# A nanobody against a bacterial 3-beta hydroxysteroid dehydrogenase

The surface this nanobody covers on bacterial 3-beta hydroxysteroid dehydrogenase is an exposed stretch of beta strand with helices on either side. Every structure and binding outcome here is a computational estimate, and none has been measured.

Target sequence: MAAGRESVETDPADTGSLAHFRIPGERACLSFAEHGVRASVVRLAPTVHGPGDIGFVPMMVQAARTAGFSGYVGDGVNRWPAVHRADAAVLFRLALEHAPTGSALHGVAENLTLKSIAEKIAEKLALPVRSLGPEEAVAHFGSPFFATAYATDAPASGRLTRDLLDWSPRHPTLLQDLDEGDYFDAPTGATADRWA

Starting nanobody: QVQLVQSGGGLVQAGGSLRLSCAASVRVDSLNTTGWYRQAPGKQRELVADISRGGRINYADSGKGRFTISRDNAKNTVYLQMNRLKPEDTAVYYCHAIIFLVDWVIAWGQGTQVTVSS

Computed backbone of the complex, before any changes:
Amino acid sequence: MAAGRESVETDPADTGSLAHFRIPGERACLSFAEHGVRASVVRLAPTVHGPGDIGFVPMMVQAARTAGFSGYVGDGVNRWPAVHRADAAVLFRLALEHAPTGSALHGVAENLTLKSIAEKIAEKLALPVRSLGPEEAVAHFGSPFFATAYATDAPASGRLTRDLLDWSPRHPTLLQDLDEGDYFDAPTGATADRWA
Amino acid sequence: QVQLVQSGGGLVQAGGSLRLSCAASVRVDSLNTTGWYRQAPGKQRELVADISRGGRINYADSGKGRFTISRDNAKNTVYLQMNRLKPEDTAVYYCHAIIFLVDWVIAWGQGTQVTVSS
């Protein structure tokens, strides 16, 4: 597999960029198809965003508030796939209606560099951005696991899925959600610290 | 492995009733969504009814008021009770399940023919 290319639905489950996040269940599903089980697998982007998101991007926002700067690892050109949760819900409906048994599907609308995400967060919080080395990333993101995740280049294509199912992501992009969504509303815990 | 085994169905006169069953190889209360689609000859699959892990039920308009979905955790089975059947209900009925293991898995049953004679 060439370094830096987007993984595609036909890539082996253990070699694609999404493999960093979702390998064992996908192999088991494809193995079920080989044994006559009628199944398919949806590999969702690590960033499934929208109202009420409690995933990796809200964690970046919280890390930035704590540190006073929005961090990214190294040069920040590592890429993360993203999909809006409402578009993902449509994908599941289309998969139920139309997907052939044994299909591997990518719930991916776009890929973004981590630097671009960190820069948007910095803009929204009126904070500087900062490139982090590996040890600084552990301190900033709270653990070696999250530091590794935010340093990972994981681009993925959803093209074959979109063609197969006539799936057209139409809801806001991640950067639009950061501009207009609830990502910078006060979290209950942080608000409680101030007002409880 | 996730397997869904269907039973029930068959031939019934209009106005009659049938109950379809779908037995899962995993706990039915661990499924994020389970339910029924149907496919008439020459048509695409269409939703009939589904039920979420939390018990939220959704019915397609075509069967609303006549069909009831339920699950029995002790028997690890999901049921579709179909009353006041009409010839237009004639189709192959497929149960399905969506479950998160390491990633999202969509599984289907083998299909059960329902034929409603006028």

Residues are numbered sequentially along each chain, without an antibody numbering scheme. At the start, the binder's CDR3 runs alongside the target strand, with W104, I106 and framework residue W108 making backbone hydrogen bonds to target V42, S40 and R38. Binder side chains reach the helix carrying target F92 and L96 on one side, and target R22 on the other.

## D103Y

Carrying D103Y, the binder is predicted to attach more firmly. The CDR3 aspartate forms a salt bridge with target R22 and lies against V41 and R43. Tyrosine gives up the salt bridge but keeps the other two contacts, adds packing on target A13 and L30, and hydrogen bonds to the backbone of A13 and A19. Binder L4 also gains a backbone hydrogen bond to target R38. A ring with a polar tip probably suits this partly hydrophobic patch better than a short, charged group does. This becomes the best design so far.

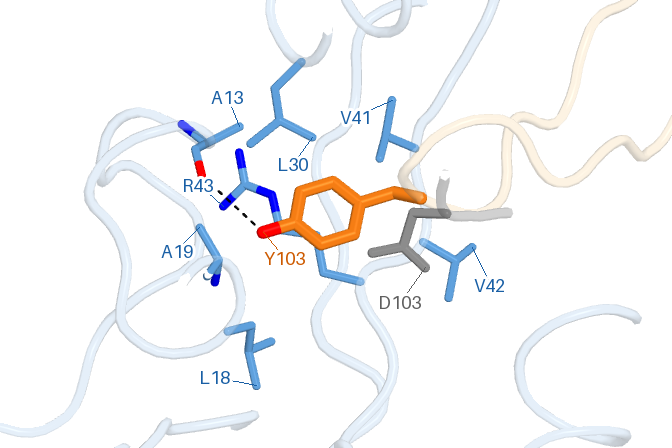
D103Y near target A13, A19, L30, V41 and R43, with the old side chain gray, the new one orange and the target's residues blue. Throughout, dashed lines are the polar contacts of just the one model drawn; the discussion ignores those that don't recur across predictions.

## Y103Q

The predicted effect of Y103Q on binding is strongly negative. No reliable pose emerges, so there are no new contacts to inspect. Glutamine can still hydrogen bond, but it lacks the broad face that tyrosine lays on target L30 and V41, which may be what matters. Tyrosine stays.

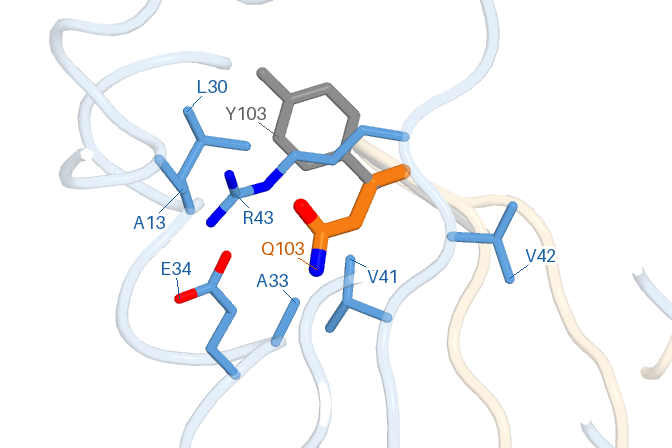
Y103Q, laid onto the earlier design's pose, near target A13, L30, V41 and R43.

## W104I

For W104I, the computation gives much weaker binding. This CDR3 tryptophan pairs its backbone with target V42 and packs against V42, L44 and F92. With isoleucine, the binder cannot be placed with confidence. Both residues are hydrophobic, so I suspect it takes the reach of the indole to bridge strand and helix. We keep W104.

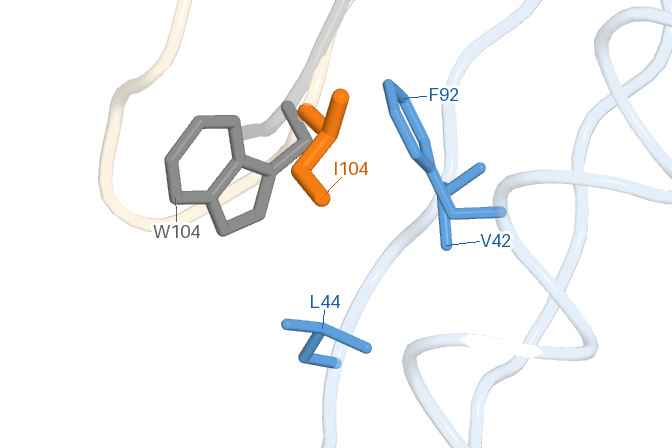
W104I beside target V42, L44 and F92.

## I106V

Predicted binding by the I106V variant falls far behind that of the best design so far. Two places further along CDR3, the isoleucine pairs with the backbone of target S40 and fits against V42, F92 and L96. Valine is only one carbon shorter, yet the complex has no dependable pose. That carbon may be needed to fill the space beside the helix, and I106 is retained.

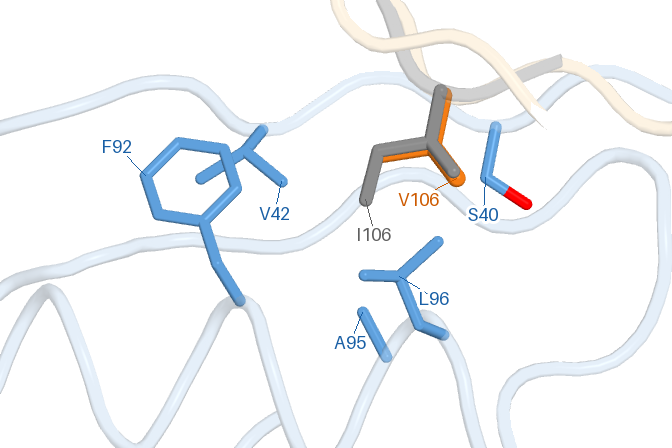
I106V, superimposed on the earlier design's pose, among target S40, V42, F92, A95 and L96.

## A107L

With A107L, the binder is expected to hold about as firmly as before. The CDR3 alanine only grazes target R38 and A39, whereas leucine packs properly on A39. Elsewhere, binder R45 gains a hydrogen bond to the backbone of target A99, while I106 loses its packing on V42 and F92. The gains and losses may simply cancel, and the mutation is not carried forward.

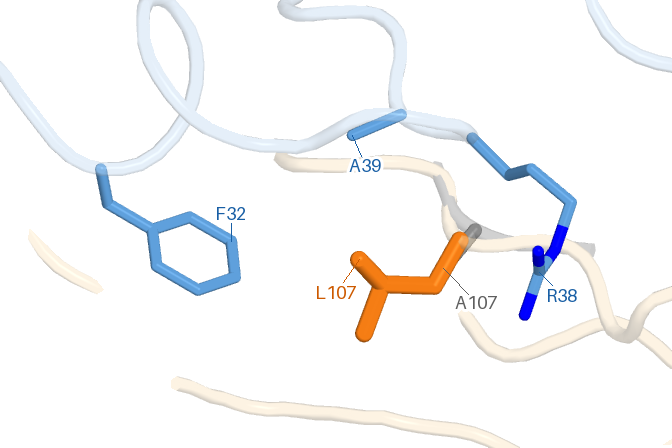
A107L next to target F32, R38 and A39.

## A107G

The modelled effect of A107G is negative. Glycine brushes target R38 and A39 just as alanine does, so the differences lie elsewhere: binder I106 loses contact with target V42 and L96, and binder Q3 with V37. Glycine's flexibility probably loosens a segment that needs to lie extended along the target. Alanine remains.

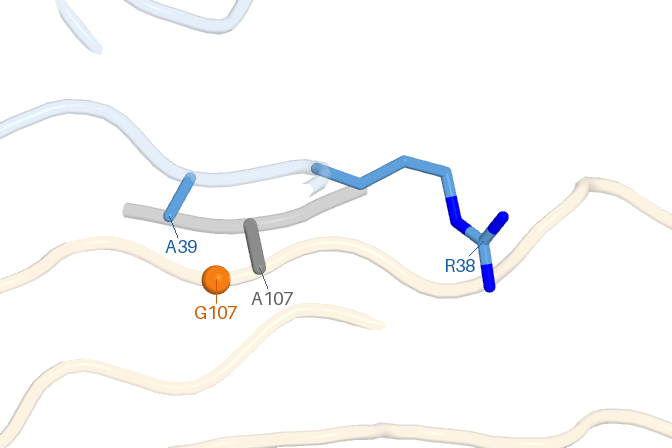
A107G next to target R38 and A39.

## H96Y

H96Y is computed to bind more tightly. At the base of CDR3, histidine and tyrosine both pack on the target's L96. The larger, less polar ring may cover that leucine better, but the contacts do not really explain the gain. Indeed, binder Q3 and I106 lose packing on target V37 and V42, and binder L4 loses its hydrogen bond to R38. The best design so far now carries D103Y and H96Y.

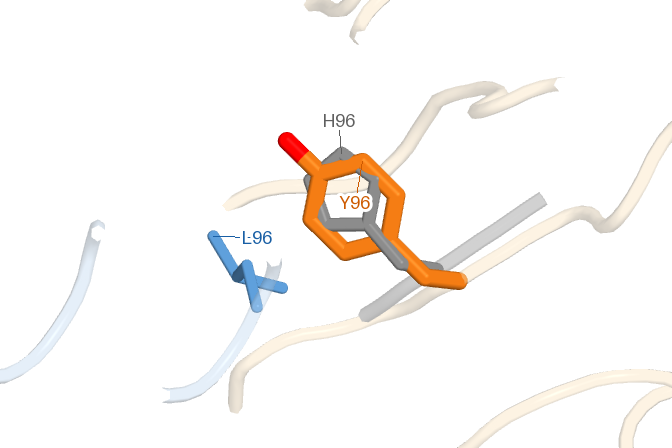
Binder mutation H96Y against target L96.

## V105S

The V105S variant trails the best design so far by a wide margin in predicted binding. The valine makes only glancing contact with target A39, S40 and V41, yet serine leaves no convincing pose. Position 105 sits between two CDR3 residues that pair with the target's backbone, so valine's preference for strand geometry, or its nonpolar surface, may count for more than its contacts suggest. Serine is dropped.

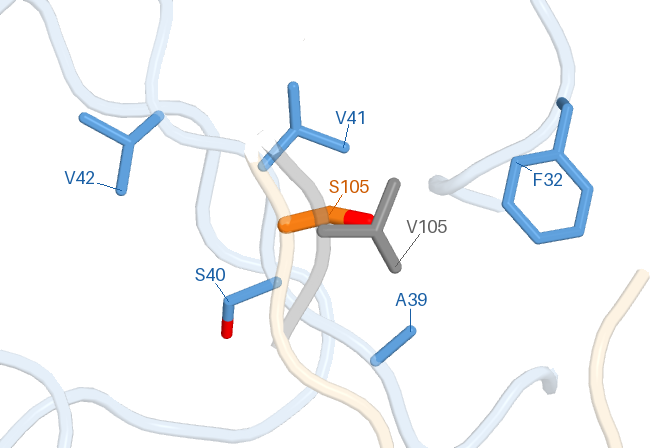
V105S, placed on the earlier design's pose, near target A39, S40 and V41.

## N32D

Carrying N32D, the binder is predicted to attach far less firmly. This CDR1 position has no persistent contact with the target as either asparagine or aspartate, so the contacts offer no explanation. The new charge might disturb the nanobody's own loops, but that is a guess. N32 is kept.

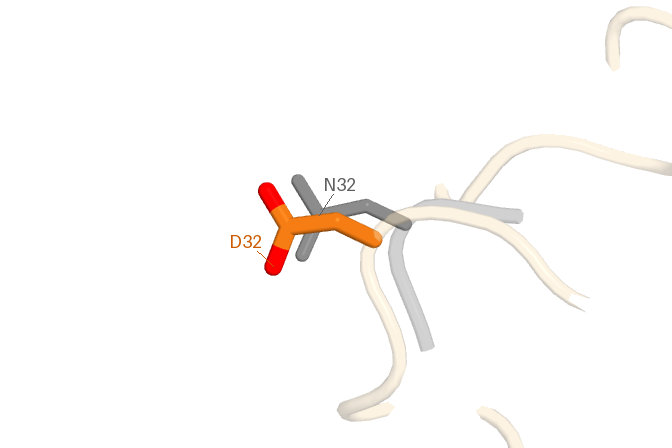
N32D in the binder, with no target residue close enough to be drawn.

## Y103S and I106V

Together, Y103S and I106V have a strongly negative effect on predicted binding. In the best design so far, Y103 rests on target L30, V41 and R43, and I106 on F92 and L96. Shrinking both leaves no trustworthy pose. Since I106V alone did the same in an earlier background, we cannot tell what the serine contributes. Neither is adopted.

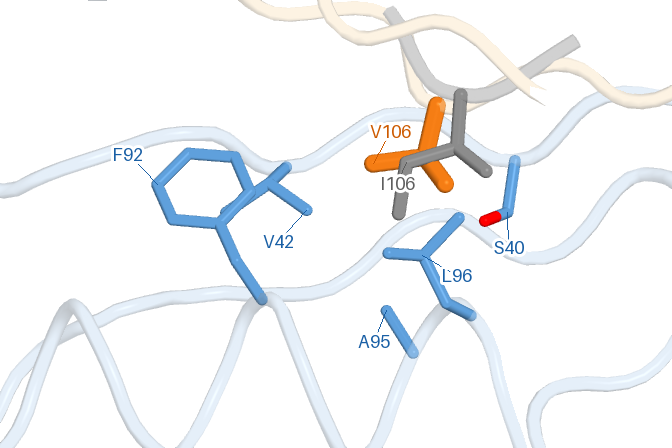
The I106V site of this pair, with target S40, V42, F92, A95 and L96.

## V105G and A107W

The computation gives much weaker binding for V105G with A107W. Both original side chains touch the target lightly, around R38 to V41, and the double mutant has no well-defined placement. Glycine could slacken the paired backbone, or tryptophan could crowd target R38 and A39, but this design cannot separate the two. Both are set aside.

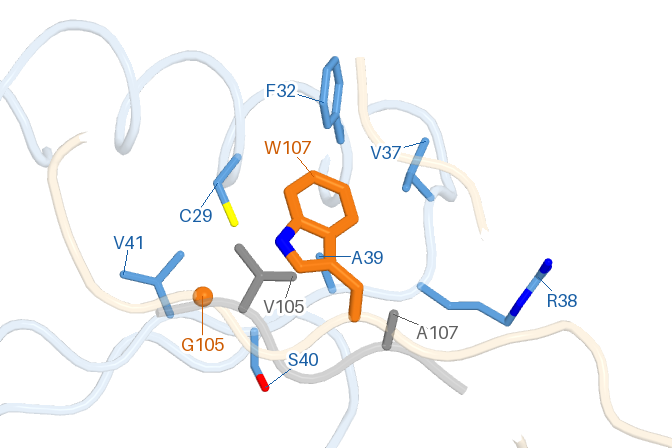
V105G and A107W along target F32, V37, R38, A39, S40 and V41.

## Y103D

Predicted binding by the Y103D variant lags behind the best design so far. This restores the starting residue, now alongside Y96. Aspartate keeps the packing on target V41 and R43 but loses L30, and the original salt bridge with R22 does not reappear. That supports a role for the ring's hydrophobic contact, though it is unclear why aspartate is tolerated better than glutamine was. Y103 stays.

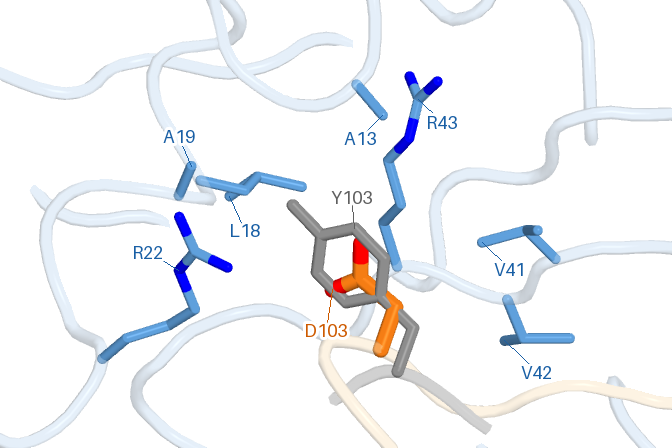
Y103D near target A19, R22, V41 and R43.

## V105W and A107V

With V105W and A107V, the binder is expected to attach more firmly. Where valine skimmed the target strand, W105 packs on A39, S40 and V41 and reaches A33. V107 touches R38 and A39 as lightly as alanine did. Binder I106 gains packing on target A95, while binder G109 loses a backbone hydrogen bond to R38.

The contacts point toward the tryptophan, which can spread over a patch of small side chains, but V107 could also steady the strand, and neither is tested alone. Both join the best design so far.

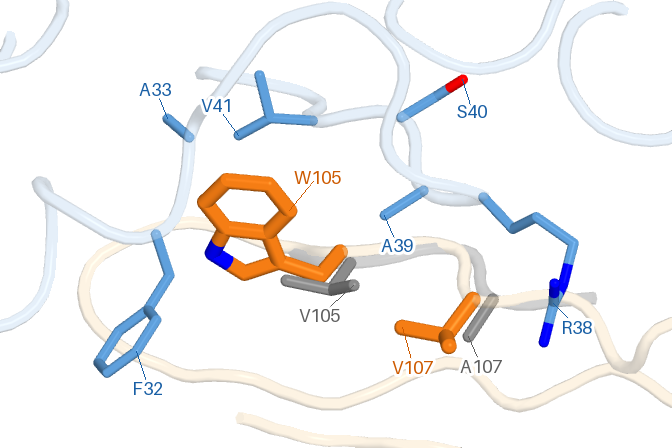
V105W and A107V over target A33, R38, A39, S40 and V41.

## I106V alongside W105 and V107

In this background, the predicted effect of I106V is negative. The loss is less severe than before, and there is a pose to examine. Valine keeps the backbone hydrogen bond with target S40 and the packing on L96, but no longer reaches A95. This fits the idea that isoleucine's extra carbon fills space against the helix, so I106 is kept.

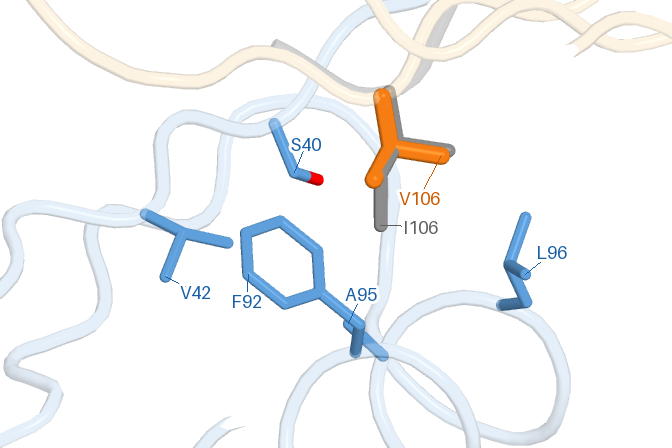
I106V facing target S40, V42, F92, A95 and L96.

## V102M

Computed binding is essentially unaltered by V102M. The CDR3 valine has a backbone hydrogen bond to target R22 and packs on R22, E26 and L30. Methionine keeps all of this and adds A19 and R27. Binder W105 also gains contact with L30, while Y103 loses its packing on R22. Ordering a flexible side chain on a rather polar surface may cost as much as it returns. Valine stays.

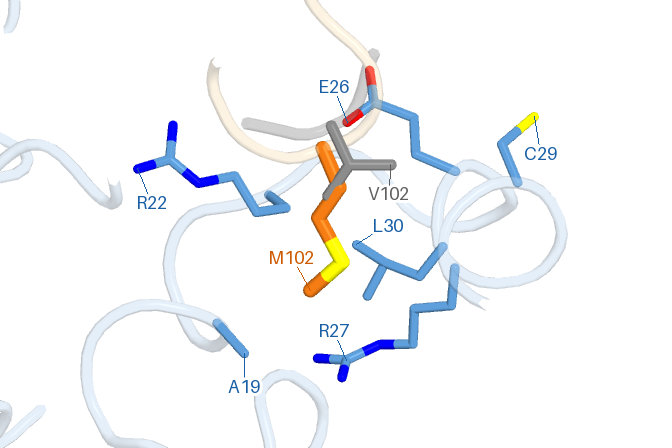
V102M near target A19, R22, E26, R27 and L30.

## The resulting complex

The best design overall carries H96Y, D103Y, V105W and A107V. It is predicted to bind far better than the starting nanobody, and its interface is modelled with confidence.

Final sequence: QVQLVQSGGGLVQAGGSLRLSCAASVRVDSLNTTGWYRQAPGKQRELVADISRGGRINYADSGKGRFTISRDNAKNTVYLQMNRLKPEDTAVYYCYAIIFLVYWWIVWGQGTQVTVSS

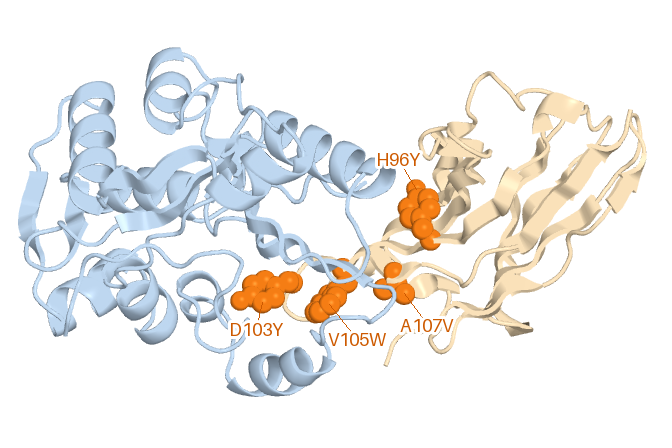
The whole final complex, with the target pale blue, the binder pale orange and the side chains that differ from the start as orange spheres.

## What this target wants from a binder

The predictions favor an extended CDR3 paired with the target strand, through backbone hydrogen bonds from binder positions 104, 106 and 108 to target V42, S40 and R38. On one face, they favor tryptophan at 104 against target L44 and F92, isoleucine at 106 against A95 and L96, and tyrosine at 96, also against target L96. Framework residues Y37, Q44 and R45 add contacts around the end of that helix, though none is mutated here.

On the other face, the preference is for aromatic rings: tyrosine at 103 over target L30, V41 and R43, and tryptophan at 105 over A33 and the strand, the latter supported only in combination with V107. Positions 102 and 107 look more forgiving, with valine or methionine comparable at the first and alanine or leucine at the second.

The changes that the predictions disfavor are smaller side chains at 104 or 106, aspartate or glutamine at 103, serine at 105, glycine in the paired segment, and aspartate at binder position 32, even though it lies away from the interface.